Target, leptin from the bichir family (Polypteridae), possibly one domain of it: MKYSVNPLCFCSWVLLSVCHSIPVLDDKVKNDAKLLVQTTIIRIQKHTSELKVSPNIIISGLDVIPASPPLDGLRSVDETLDIFHLILSKLPMNNVDQILADLFNIQVIIKALARSINCELPEPRNTSNLQNFLQNNSMFHITIGNVALDRLQKYLHKLFINFHELGKC
Starting binder, a nanobody: EVQLVESGGGLVQPGGSLRLSCAASDYISSFTSTGWYRQAPGKGREFVAAIHRDGRTSYADSVKGRFTISRDNSKNTVYLQMNSLRAEDTAVYYCAALRQGYGPRMYWGQGTQVTVSS

Predicted structure:
Amino acid sequence: MKYSVNPLCFCSWVLLSVCHSIPVLDDKVKNDAKLLVQTTIIRIQKHTSELKVSPNIIISGLDVIPASPPLDGLRSVDETLDIFHLILSKLPMNNVDQILADLFNIQVIIKALARSINCELPEPRNTSNLQNFLQNNSMFHITIGNVALDRLQKYLHKLFINFHELGKC
Amino acid sequence: EVQLVESGGGLVQPGGSLRLSCAASDYISSFTSTGWYRQAPGKGREFVAAIHRDGRTSYADSVKGRFTISRDNSKNTVYLQMNSLRAEDTAVYYCAALRQGYGPRMYWGQGTQVTVSS
């Protein structure tokens, strides 16, 4: 494997140029992250099929839930996952704890990738509009949750396909 | 077919309390959520509070700490206890119930007037 499974390579750079620090990110770590993303997609799909609720949605303001968020760098991925984590954590939904844990674990990997390239991830953006929407529409939590999970699943699929190309901030 | 009937509105002084009731013609447990909205003159209808089937509650920021929603499934009734009332709480209060089935369906009561004035 070209990618070292050994996270540490202790060499003086005077002696061995080939034995320098670990590449920006181990390909094994990237492959493990892709597996986690895929597992999360499957868990979301199972969650939505078990609900067997397909609401027709007449709720204004659903655009505060990202429909086609950007996937143009580590910063945009971290920010998008943070938004979905907030949505699912604020809705009074059942049985989403493992999905929330999956999102957190994916973000841990994204943050590690960002640190490896000195990418500063900004403070979370102002989410007051999103939180007001969720509070004001809490009676529709099943409908909003299903929309959020559908959009998250689509984003995670896009992330899975494009994960190994994530190299920039 | 579902009927929601509010009661308990009235005139009250600032700092006072009222308890609103909403009696449902169907089991309260058949709704995904039950709650209260209000509409002041010249304004749109705004969310106040909800209680969900699993017992979790949600409140608008403007009423947190002052209003408490509860329910009694044996009486098919949802309550809104309103404490520390202010002039800006003056509105018609509507009971609302949501049933999810093949699509969300919202049921509304006729409303009960709450007036907070000295």

The site on leptin combined two helical stretches, around S89-K90 and N132-T143, with nearby loops at K52-I57 and L91-N94. M139, F140, I142, V53 and I57 gave it greasy patches; Q135, N136, H141 and T143 gave it polar ones. The binder met it with all three CDRs and some framework residues. Both chains are numbered straight through. Every structure and every effect described here came from a prediction model's view of the interface, and none has been tested in the laboratory.

The first mutant carried A96V. A96, in CDR3, rested against the target's M139. The way I see it, A96V was a predicted loss for binding, and the baseline stayed as it was. The model gave no reliable placement for the mutant, so its contacts are unknown; the added bulk beside M139 may have been unwelcome.

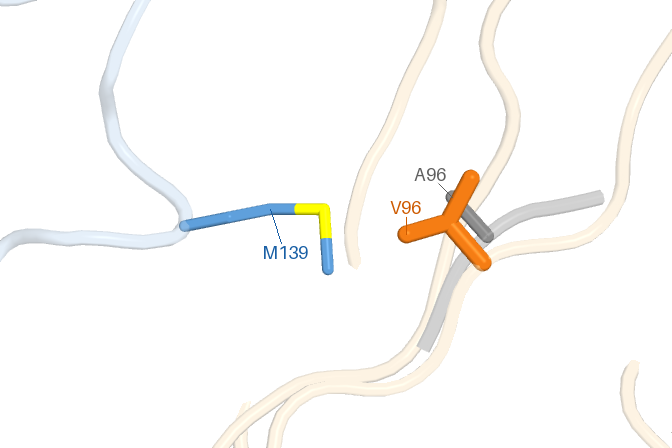
Close-up of A96V, with the old side chain in gray, the new one in orange and the target's M139 in blue. Here and below, any dashes link polar atoms that lie close in one sampled model; the text counts only contacts that most of the models share.

Next came A50L. A50, in CDR2, only grazed the target's S138 and M139. In silico, A50L should lower affinity for the target by a wide margin, and it was dropped. Again no trustworthy pose emerged. Leucine is much larger than alanine, and there may have been little room for it.

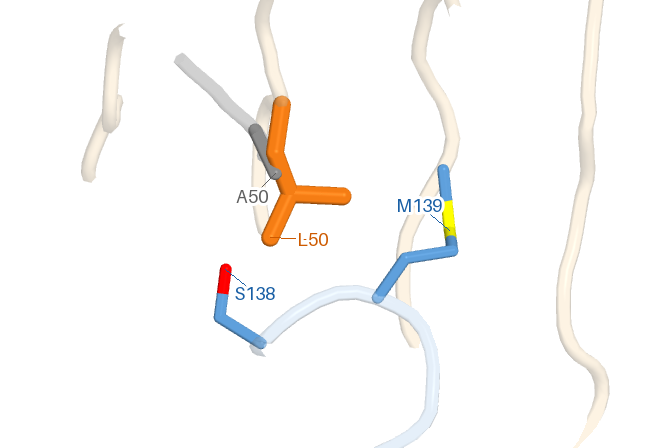
Close-up of A50L beside the target's S138 and M139.

A50D/D54L/R56Y/S58D changed four CDR2 positions. A50 grazed S138 and M139, D54 grazed P92 and N94, and S58 touched S138 lightly. R56 lay against P92, its side chain hydrogen-bonded to the backbone of M93. The complex formed by the target and this mutant was predicted to be far looser than with the baseline, which was kept. The pose was unreliable. Losing arginine's charge and hydrogen-bonding capacity at 56 may have contributed, but the four mutations cannot be separated.

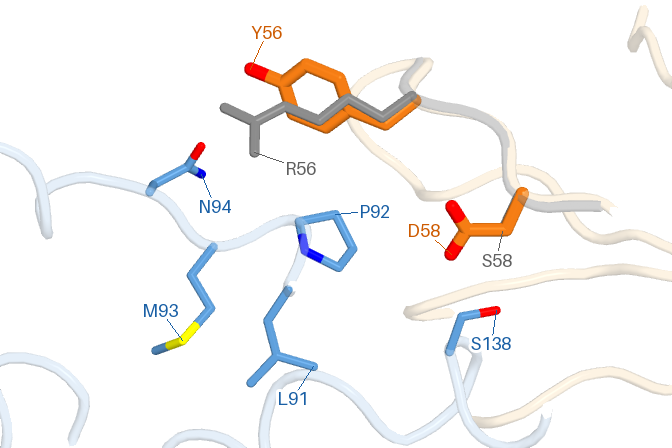
Close-up of R56Y and S58D, laid onto the earlier design's pose, with the target's L91, P92, M93, N94 and S138.

S33G/S58P/G101Y followed. In CDR1, S33 touched M139 and its side chain hydrogen-bonded to that residue's backbone; S58 met S138 only lightly, and G101 in CDR3 had no lasting contact. The way I see it, S33G/S58P/G101Y was a large predicted loss for binding, so the baseline stood. No dependable pose was available. Glycine removes the side chain that had met M139, which is one possible cause among three mutations.

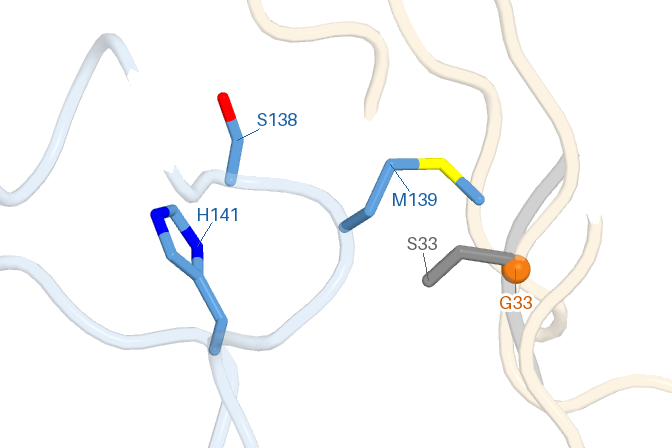
Close-up of S33G near the target's S138, M139 and H141.

T34M/Q100V/P104E paired a CDR1 mutation with two in CDR3. T34 brushed M139, Q100 lay on I142 and hydrogen-bonded to T143, and P104 brushed N56 and T143. In silico, this mutant should lower affinity for the target, and it was not carried forward. The model could not place it with confidence. Valine gives up glutamine's hydrogen bonding and offers only a small greasy surface in return, a plausible part of the cost.

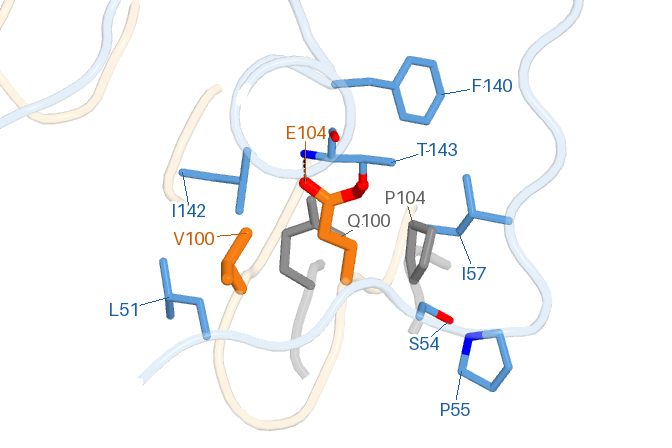
Close-up of P104E and Q100V with the target's L51, S54, P55, I57, F140, I142 and T143.

In T32I/A50N/S58T, the CDR1 residue T32 had rested on I142, while A50 and S58 made the same light contacts as before. The complex formed by the target and this mutant was predicted to be much looser than with the baseline, which remained in place. The contacts were not resolved. Isoleucine should suit I142 on greasiness alone, so the larger, polar asparagine near M139 is perhaps the likelier problem.

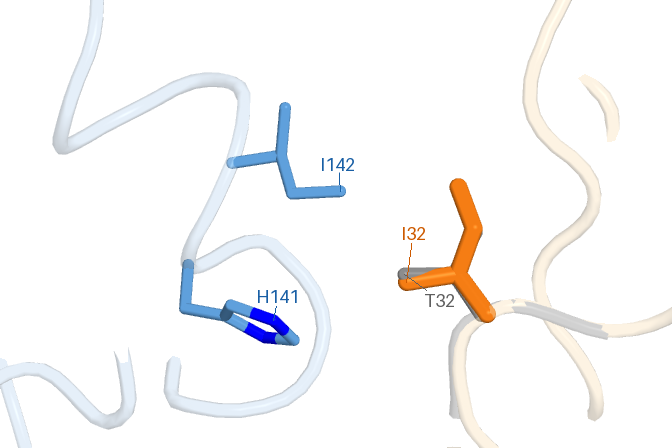
Close-up of T32I, laid onto the earlier design's pose, with the target's H141 and I142.

T32K tested position 32 alone, where threonine touched I142. The way I see it, T32K was a large predicted loss for binding, and the baseline kept its threonine. There was no credible pose to inspect, but a positive charge facing a greasy isoleucine is a likely mismatch.

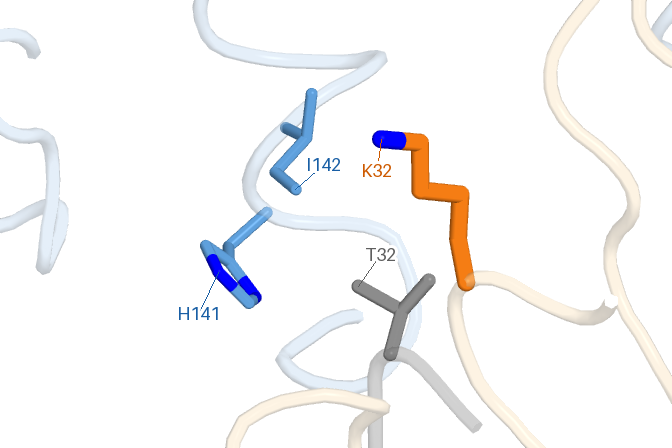
Close-up of T32K with the target's H141 and I142.

H52Q/R56W/S58Y/Y59T reworked CDR2. H52 touched P92, S138 and H141; R56 lay on P92 and reached the backbone of M93; S58 grazed S138; Y59 hydrogen-bonded to Q135 through its own backbone. In silico, this mutant should lower affinity for the target, and none of its mutations was kept. The pose was uncertain. Tryptophan, like tyrosine earlier, lacks arginine's charge, though the other three mutations may matter as much.

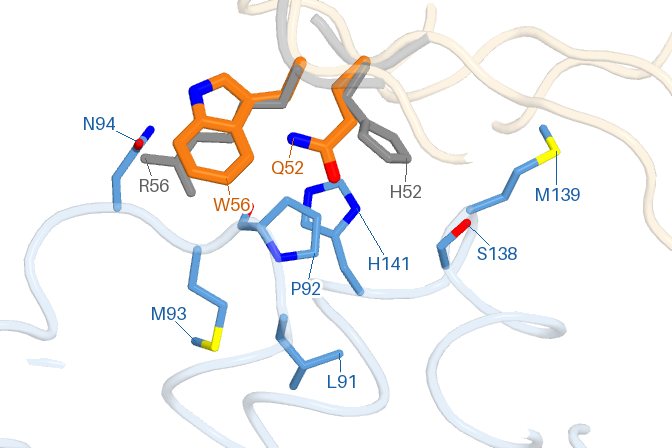
Close-up of H52Q and R56W, laid onto the earlier design's pose, with the target's L91, P92, M93, N94, S138, M139 and H141.

S33L/L98I/P104G touched CDR1 and CDR3. S33 had its contact and side-chain hydrogen bond at M139, L98 lay on M139 and F140, and P104 brushed N56 and T143. The complex formed by the target and this mutant was predicted to be far looser than with the baseline, which was retained. No sound pose was returned. S33L swaps a small polar side chain for a bulky greasy one, which may have fitted poorly.

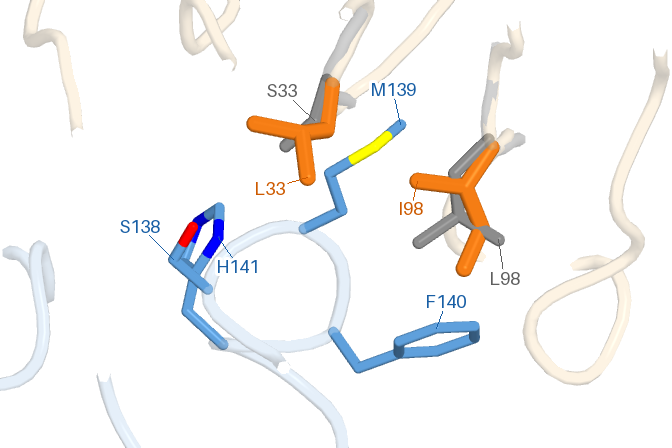
Close-up of S33L and L98I, laid onto the earlier design's pose, with the target's S138, M139, F140 and H141.

S33T/T34R/A50D/M106F altered four positions around M139: S33 and M106 touched it firmly, T34 and A50 lightly, and M106 also met F140. The way I see it, S33T/T34R/A50D/M106F was a predicted loss for binding, and the baseline was unchanged. The arrangement was too uncertain to read. T34R and A50D bring charges towards a greasy methionine, a reasonable suspicion but not an isolated one.

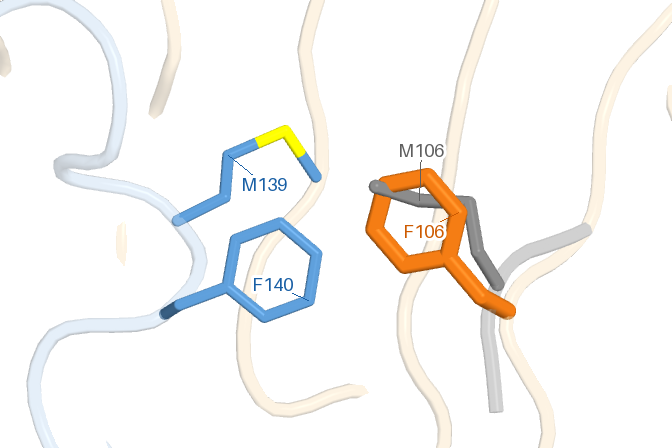
Close-up of M106F, laid onto the earlier design's pose, with the target's M139 and F140.

D54N was a single mutation in CDR2, where D54 had only grazed P92 and N94. In silico, D54N should raise affinity for the target, and it became the new baseline. The N54 side chain hydrogen-bonded to the backbone of P92, while its own backbone hydrogen-bonded to N94. Nearby, S58 gained a hydrogen bond to H141, and F47 moved from Q135 and N136 to S138. Asparagine's uncharged amide probably suits this polar spot better than a carboxylate.

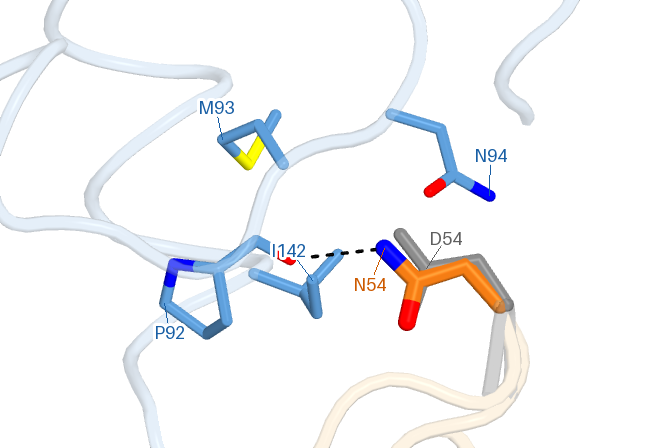
Close-up of D54N, with the old binder laid onto the new pose, and the target's P92, M93, N94 and I142.

N54Y then replaced that asparagine, with its bonds to P92 and N94. The complex formed by the target and the binder bearing N54Y was predicted to be looser than with the baseline, so N54 stayed. Y54 rested on L51, N94 and I142, but R56 lost a hydrogen bond to N94. The extra aromatic contact probably did not repay the lost polar ones.

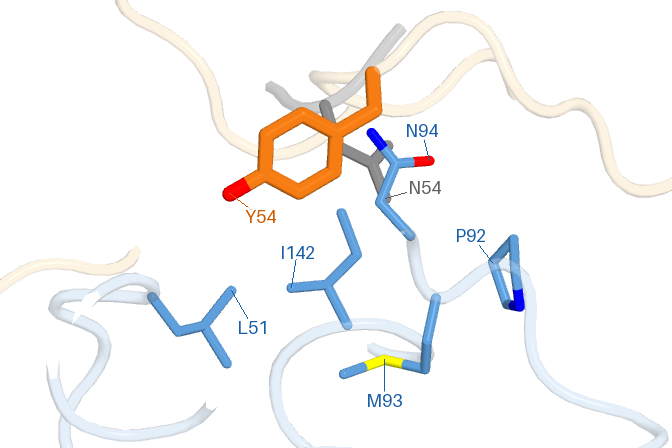
Close-up of N54Y with the target's L51, P92, M93, N94 and I142.

T34V/Y102G/P104E came next. T34 brushed M139, Y102 brushed N56, and P104 now lay on I57. The way I see it, T34V/Y102G/P104E was a predicted gain for binding, and all three mutations joined N54 in the baseline. V34 and G102 still made only light contact. E104 touched I57, I58, F140 and T143, and its side chain hydrogen-bonded to T143 and to the backbone of I58. Glutamate offers hydrogen bonding that proline's side chain cannot, a likely contributor, though P104E had also sat in a losing combination.

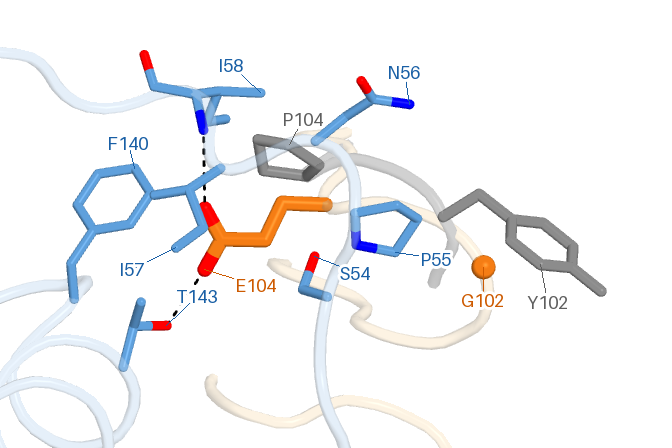
Close-up of P104E and Y102G with the target's S54, P55, N56, I57, I58, F140 and T143.

In S58T/L98V/Q100F/G103V, S58 had been hydrogen-bonded to H141, L98 lay on M139 and F140, Q100 hydrogen-bonded to T143, and G103 brushed S54 and N56. In silico, this mutant should raise affinity for the target, and all four mutations were carried forward. T58 met Q135 and S138, V98 kept only M139, F100 covered V53 and I142, and V103 reached I57. R56 now hydrogen-bonded to the backbones of S89 and L91, while S33 lost its bond to M139. More greasy surface against greasy residues is the likely benefit, shared among the mutations.

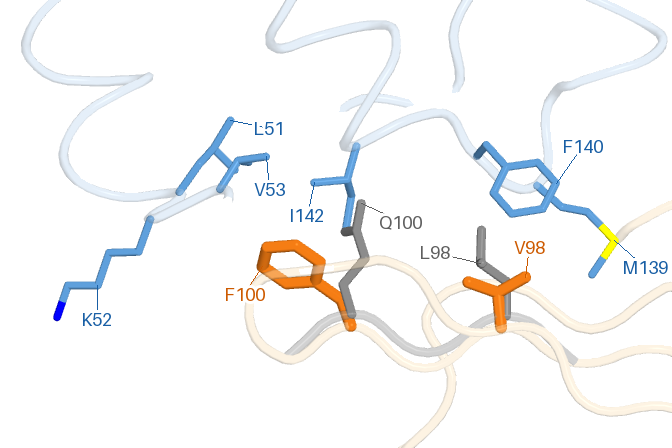
Close-up of Q100F and L98V, with the old binder laid onto the new pose, and the target's L51, K52, V53, M139, F140 and I142.

G35A/F100Y/V103I started from G35 grazing M139, F100 on V53 and I142, and V103 on I57. The complex formed by the target and this mutant was predicted to be looser than with the baseline, which was kept. A35 met M139 more fully and Y100 held the same contacts as F100, but I103 had no lasting contact and M106 left M139. The lost greasy contacts may explain the result.

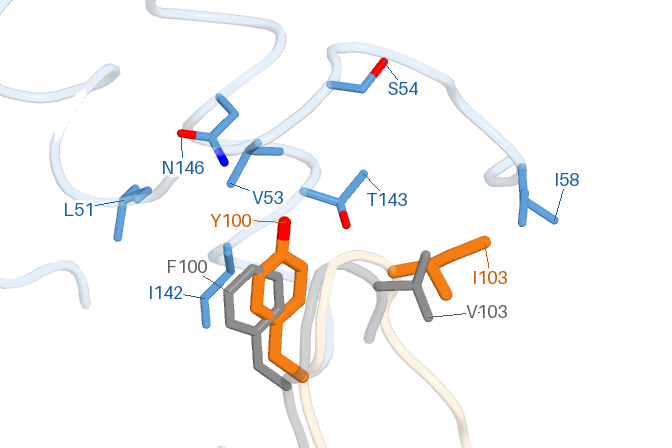
Close-up of F100Y and V103I with the target's L51, V53, S54, I58, I142, T143 and N146.

F100I/E104S/M106L changed three CDR3 residues. F100 covered V53 and I142; M106 lay on M139 and F140; E104 touched F140 and I142, its side chain hydrogen-bonded to T143 and to the backbones of I142 and T143. The way I see it, F100I/E104S/M106L was a large predicted loss for binding, and the baseline was untouched. The binder shifted. I100 lost lasting contact, S104 kept only F140 and a bond to the backbone of I58, and L106 matched methionine's contacts. Losing the aromatic ring and the carboxylate together probably hurt.

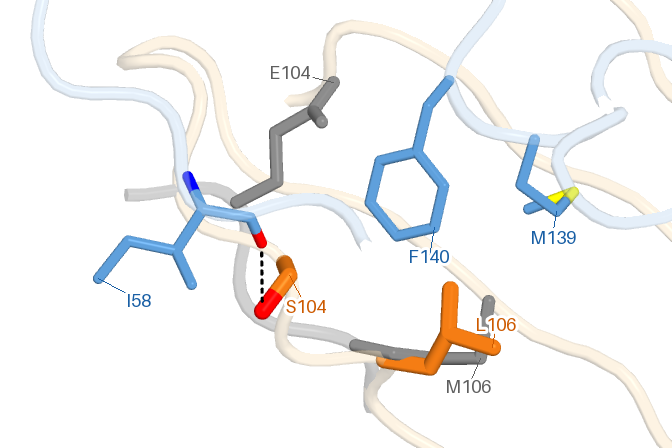
Close-up of E104S and M106L, with the old binder laid onto the new pose, and the target's I58, M139 and F140.

The overall best was therefore the mutant with D54N/T34V/Y102G/P104E/S58T/L98V/Q100F/G103V, predicted to bind far more tightly than the starting design: EVQLVESGGGLVQPGGSLRLSCAASDYISSFTSVGWYRQAPGKGREFVAAIHRNGRTTYADSVKGRFTISRDNSKNTVYLQMNSLRAEDTAVYYCAAVRFGGVERMYWGQGTQVTVSS

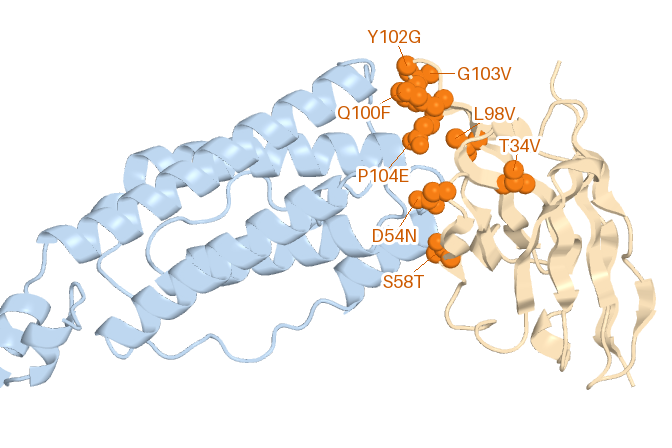
The whole final complex, with the target in pale blue, the binder in pale orange and the side chains that differ from the start as orange spheres.

For this target, the predictions favor a binder that matches greasy to greasy and polar to polar. In CDR3, an aromatic at 100 covers V53 and I142, valine at 103 reaches I57, and glutamate at 104 hydrogen-bonds around T143; all three rest on combined mutations. In CDR2, asparagine at 54 has the clearest support, since both aspartate and tyrosine fared worse there in single swaps. Arginine at 56 is worth keeping for its bonds to the backbones of S89 and L91, though its replacements were never tested alone.

Around M139, small residues are favored at 33, 50 and 96. A50L and A96V each lost alone, while the evidence at 33 comes only from combinations. Methionine at 106 also looks worth keeping, with the same doubt. What to avoid most clearly is lysine at 32, facing I142. Position 58 depends on its company: threonine appeared in both a losing and a winning combination. K64 was never varied; it hydrogen-bonds to Q135 but sits near the like-charged K90, which leaves it an open question.